# Side-chain changes in a minibinder against an anti-sigma factor antagonist

The target is an anti-sigma factor antagonist from Bacillales, a type of protein that helps regulate bacterial transcription.

Target sequence: MADINQIDDIVVVTLAGELDNLQANRIRSTISSSIFTGKVRGIIWDLSRLGFMDSAGIGLILGRMRDLAPYNGETFIINPSPTMEKIFNFSGLGSNIRHGSVESVIGEIGGVLYEK

Starting binder, 92 residues: MTREEARRFVKNDSEEVLEDYVEYAETPAAKRKLEKANGGKDLDDPENRKEVLIEFLTLALRLFYEERGEDVSDEEIRELAEEIVEEYLENQ

The site was largely helical, covering target residues S55 to A69 and T83 to S91, with loop residues such as F52, M53, D54 and G92 alongside. The binder met it mainly through helices 1 and 3.

All structures here were computed, so every effect on binding is a prediction and not a measurement. Each candidate was built on the baseline, meaning the best design up to that point. Changes always refer to binder residues.

## 1. Y24L/K33E

Binder Y24, in helix 1, lay against target L62 and M65 and hydrogen-bonded to the S91 backbone. K33, in helix 2, touched target G92.

Here Y24L/K33E lowered predicted binding. The candidate had no reliable pose, so its contacts were unknown. Leucine cannot make tyrosine's side-chain hydrogen bond, but the charge reversal at 33 could also have contributed.

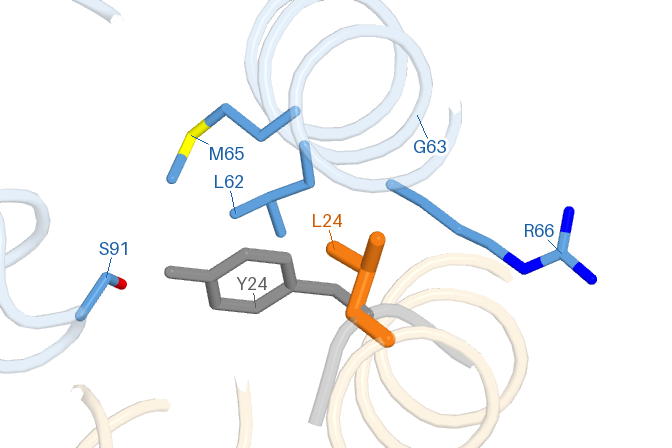
Y24L overlaid on the earlier pose near target L62, M65 and S91, with the old side chain gray, the new one orange and target residues blue. These views use one predicted model apiece and draw its polar contacts as dashes; the text goes by what most predictions agree on, which may be fewer bonds.

## 2. D13N/E66D

Binder D13, in helix 1, hydrogen-bonded to target S55 while sitting near the similarly charged D54. E66, in helix 3, hydrogen-bonded to target T83.

Relative to the baseline, D13N/E66D seemed to disfavor complex formation in the model. No dependable placement emerged. The shorter aspartate may have fallen short of T83, though the two changes could not be separated.

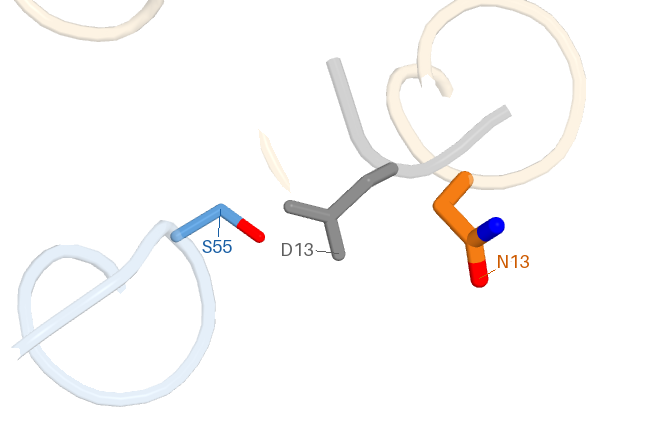
D13N overlaid on the earlier pose beside target S55.

## 3. Y21F

Binder Y21, in helix 1, rested against target L62.

Predicted binding with Y21F improved greatly, and this became the baseline. F21 kept L62 and also reached target F90, while binder T27 picked up target R66. Burying a hydroxyl without a partner is costly, so removing it probably let the ring settle between these nonpolar residues.

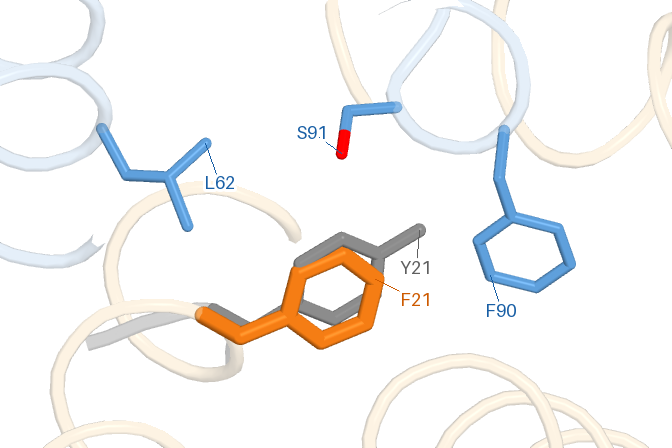
Y21F with target L62, F90 and S91.

## 4. L34Y/E67S

Binder L34, in helix 2, touched target F90 and S91. E67, in helix 3, lay along target F52 and M53 and hydrogen-bonded to the M53 backbone.

With L34Y/E67S, predicted binding weakened sharply. The complex could not be modeled with confidence. Crowding by the tyrosine and loss of the glutamate's hydrogen bond were both possible causes.

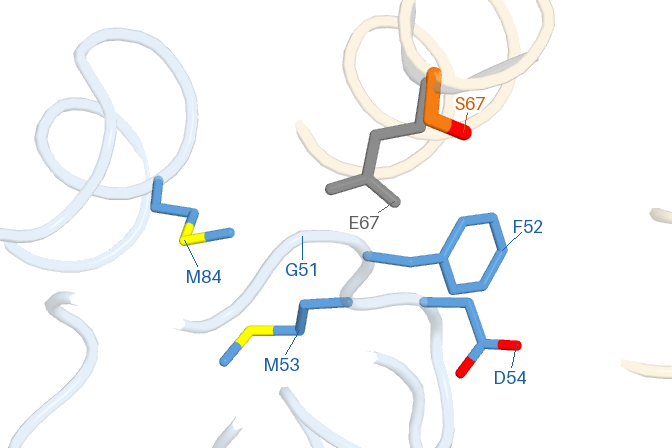
E67S overlaid on the earlier pose near target F52, M53 and D54.

## 5. E23D

Binder E23, in helix 1, touched target R66 and formed a salt bridge with it.

Here E23D kept predicted binding about steady, and the baseline stayed. D23 preserved both interactions, probably because the long, flexible arginine could meet either acid.

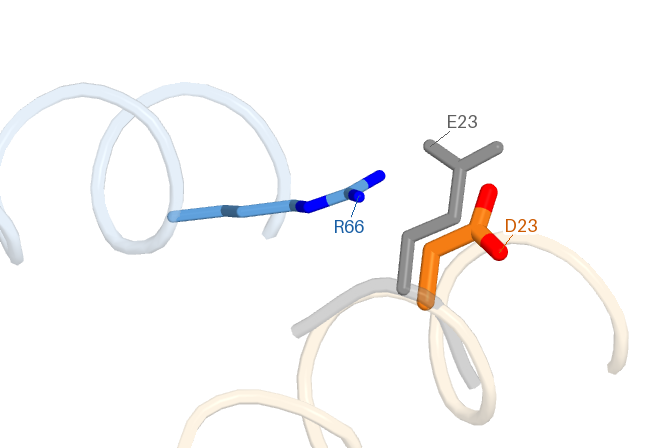
E23D beside target R66.

## 6. D13L

In this baseline, binder D13 still sat close to the negative charge of target D54.

Relative to the baseline, D13L seemed to strongly disfavor the modeled complex. L13 only grazed target N21 and S55. Binder D20 gained a salt bridge to target R28 and L63 reached I58, but the binder's V17, L59 and E66 lost target I58, K86 and T83, respectively. Removing the like charge was evidently not enough: leucine found little to bury against at this polar edge, and the binder may have shifted.

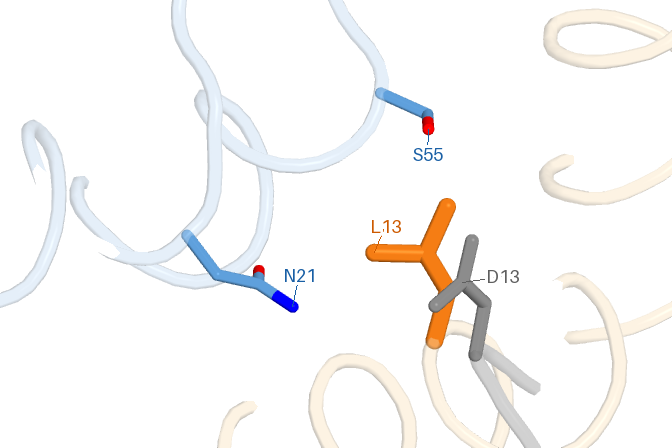
D13L with target N21 and S55.

## 7. L63W

Binder L63, in helix 3, sat among target M53, T83, M84 and I87.

Predicted binding with L63W worsened greatly. W63 kept those neighbors and added target D54 and I58. However, binder F56 lost I58, E66 lost T83, and E67 lost its hydrogen bond to the M53 backbone. The bulky indole probably made room for itself at the expense of the rest of helix 3.

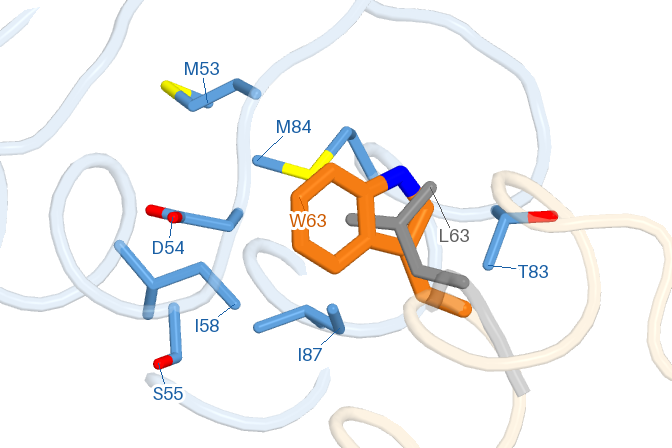
L63W among target M53, D54, I58, T83, M84 and I87.

## 8. Y24Q

Binder Y24 covered target L62, M65 and S91 and hydrogen-bonded to the S91 backbone.

With Y24Q, predicted binding weakened severely. There was no trustworthy pose to inspect. Glutamine can form hydrogen bonds, but it likely lacked the reach and broad ring surface that suited this patch.

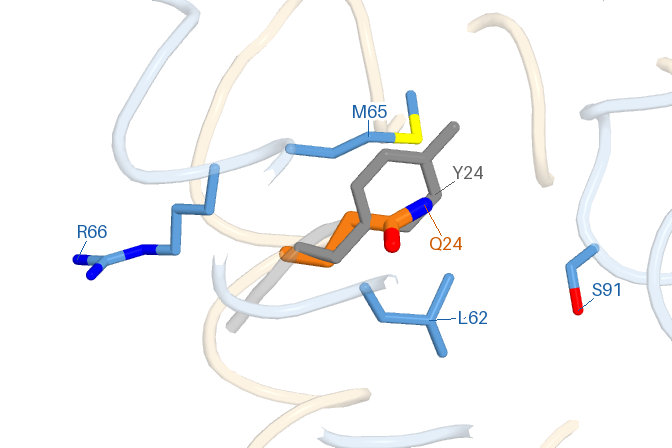
Y24Q near target L62, M65, R66 and S91.

## 9. D13G/Y24Q

Binder D13 was near target D54, and Y24 had the same packing and S91 hydrogen bond as before.

Here D13G/Y24Q lowered predicted binding sharply, again without a reliable pose. Y24Q alone had already caused a large drop, so little could be learned about glycine at 13, except that it offered no rescue.

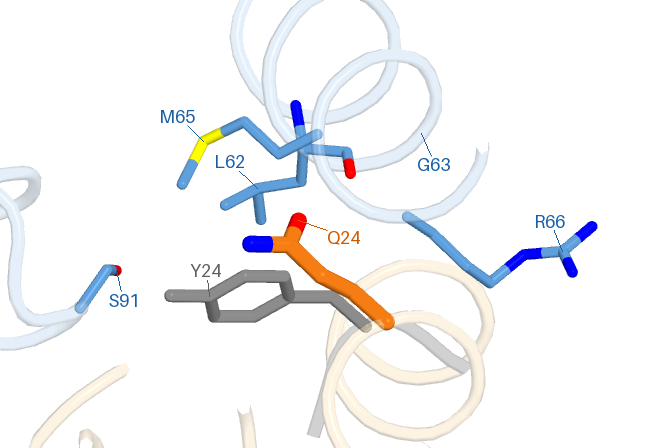
Y24Q overlaid on the earlier pose near target L62, M65, R66 and S91.

## 10. E67L

Binder E67 touched target F52 and M53 and hydrogen-bonded to the M53 backbone.

Relative to the baseline, E67L seemed to disfavor the predicted complex. L67 kept the packing but not the hydrogen bond. That loss may have mattered on this baseline, or the branched, nonpolar side chain may have fitted the loop poorly.

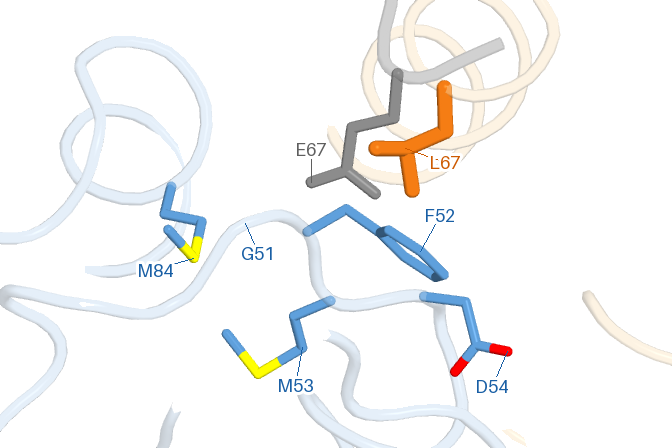
E67L beside target F52, M53 and D54.

## 11. L34I/A60V

Binder L34 contacted target F90 and S91, while A60, in helix 3, only skimmed target I58 and I87.

Predicted binding with L34I/A60V improved, and both changes were carried forward. I34 kept only S91, V60 packed against I87, and binder F21 gained S91. Binder D13 no longer sat close to D54, while F56 lost I58 and E66 lost T83. Valine plausibly filled space that alanine had left empty, but neither change was tested alone.

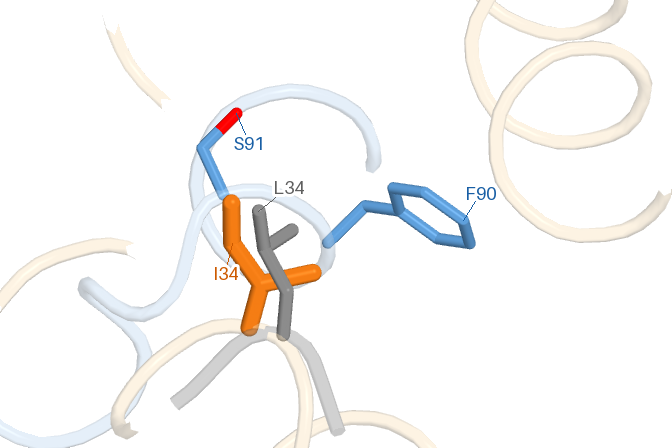
L34I with target F90 and S91.

## 12. E67S

Binder E67 still lay against target F52 and M53, with its hydrogen bond to the M53 backbone.

With E67S, predicted binding held about steady, so the baseline was kept. S67 touched only F52. Elsewhere, binder N38 gained a hydrogen bond to the target F90 backbone, F56 regained I58 and L63 reached M53, perhaps offsetting the loss.

The glutamate's hydrogen bond therefore looked dispensable here. That made L34Y the likelier problem in candidate 4, although the baselines differed.

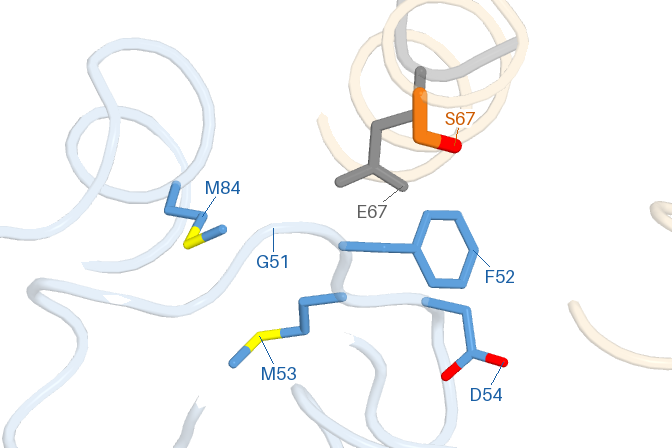
E67S near target F52, M53 and D54.

## 13. L63Y

Binder L63 now contacted target T83, M84 and I87.

Here L63Y raised predicted binding and became the baseline. Y63 kept those contacts, added target F52 and I58, and hydrogen-bonded to the M53 backbone. Binder F56 gained I87, while Y24 lost L62 and E67 lost M53.

Tyrosine seemed to suit a nonpolar pocket with a backbone partner at its edge. It is slimmer than tryptophan and carries its polar group at the tip, which may explain the contrast with candidate 7, though that one had an earlier baseline.

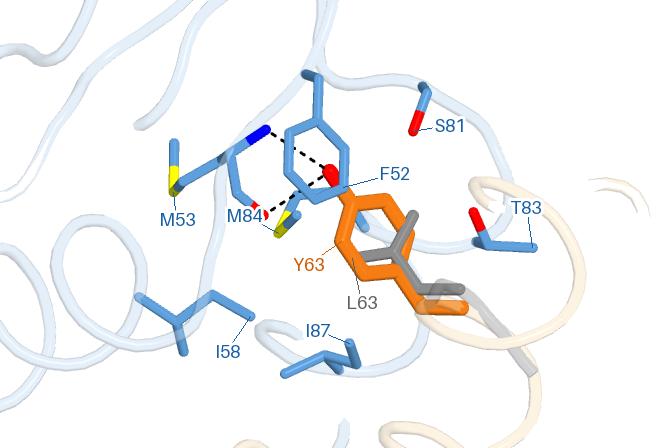
L63Y among target F52, M53, I58, T83, M84 and I87.

## 14. E67M

With Y63 in place, binder E67 touched only target F52.

Relative to the baseline, E67M seemed to leave modeled complex formation essentially unaffected, and it was not adopted. M67 also touched only F52. With Y63 engaging the M53 backbone, position 67 probably had little need of a polar group.

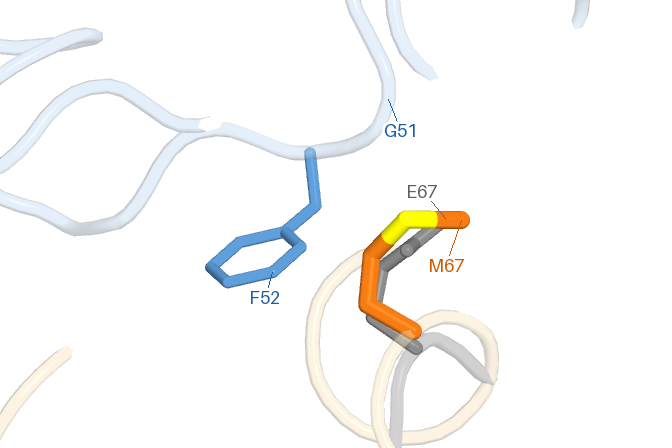
E67M beside target G51 and F52.

## 15. Y24E

Binder Y24 lay against target M65, R66 and S91, still hydrogen-bonded to the S91 backbone.

Predicted binding with Y24E worsened greatly. E24 touched R66, forming a salt bridge and a hydrogen bond to its backbone, but gave up M65 and S91. Binder T27 also lost target A69. An ion pair at the surface apparently could not replace the ring's packing and its link to S91, consistent with the earlier replacements of Y24.

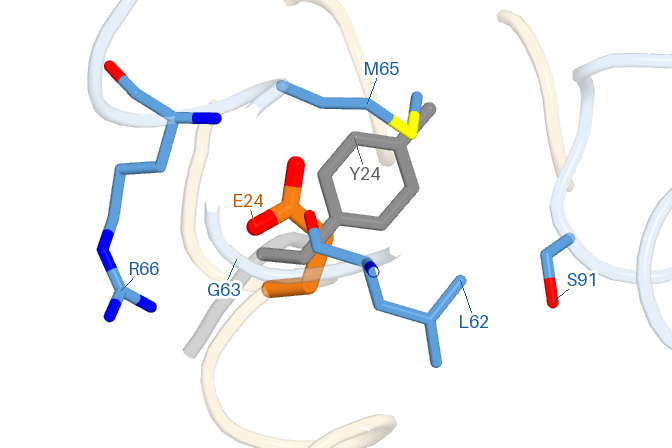
Y24E with target L62, M65, R66 and S91.

## 16. F56H

Binder F56, in helix 3, packed against target I87 and F90.

With F56H, predicted binding weakened sharply. H56 kept F90 but lost I87, while binder Y24 regained target L62. The smaller, more polar ring was probably a poor match for this hydrophobic surface.

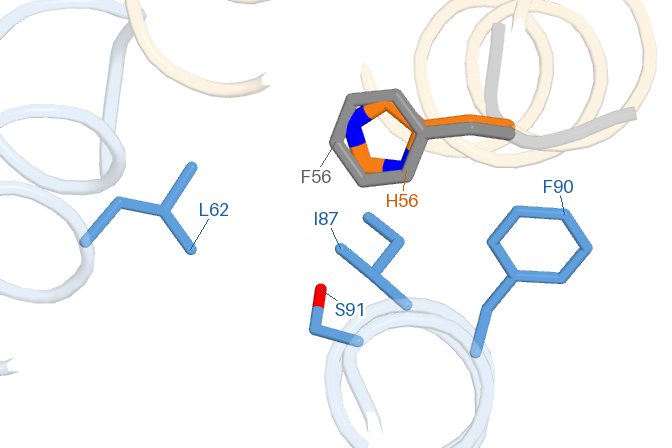
F56H with target L62, I87, F90 and S91.

## What this target wants from a binder

The best design was candidate 13, carrying Y21F/L34I/A60V/L63Y. Its predicted binding was far better than that of the start, and its interface was modeled with confidence.

Final sequence: MTREEARRFVKNDSEEVLEDFVEYAETPAAKRKIEKANGGKDLDDPENRKEVLIEFLTLVLRYFYEERGEDVSDEEIRELAEEIVEEYLENQ

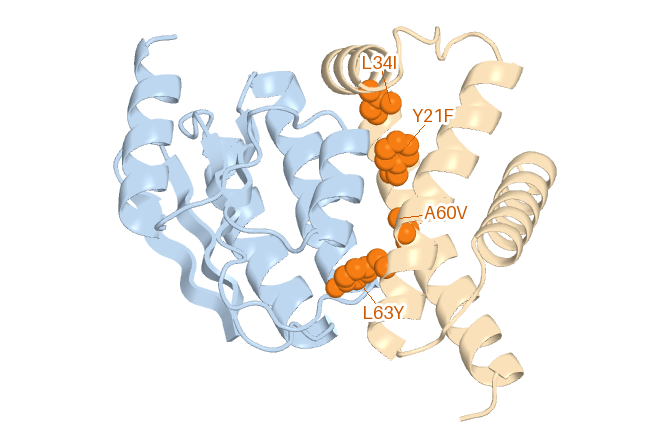
The whole final complex, with the target pale blue, the binder pale orange and side chains that differ from the start as orange spheres.

The predictions favored a hydrophobic center over target I58, I87 and F90, with phenylalanine at binder positions 21 and 56. Binder I34 and V60 were favored as a pair. V17, L59 and F64 also packed against the target in the final model but were never varied.

Tyrosine was favored where a ring could pack and also hydrogen-bond to the target backbone: binder Y24 to S91, and Y63 to M53. The edges were more tolerant. Either acid served at binder position 23, and serine or methionine was accepted at 67 on the later baselines.

The predictions argued against replacing Y24, even for a salt bridge, and against extra polarity at 21 or 56. They also disfavored tryptophan at 63, leucine at 13 or 67 and, less certainly, tyrosine at 34. Overall, they favored side chains that fitted the available space and brought a polar group into the center only where the target offered it a partner.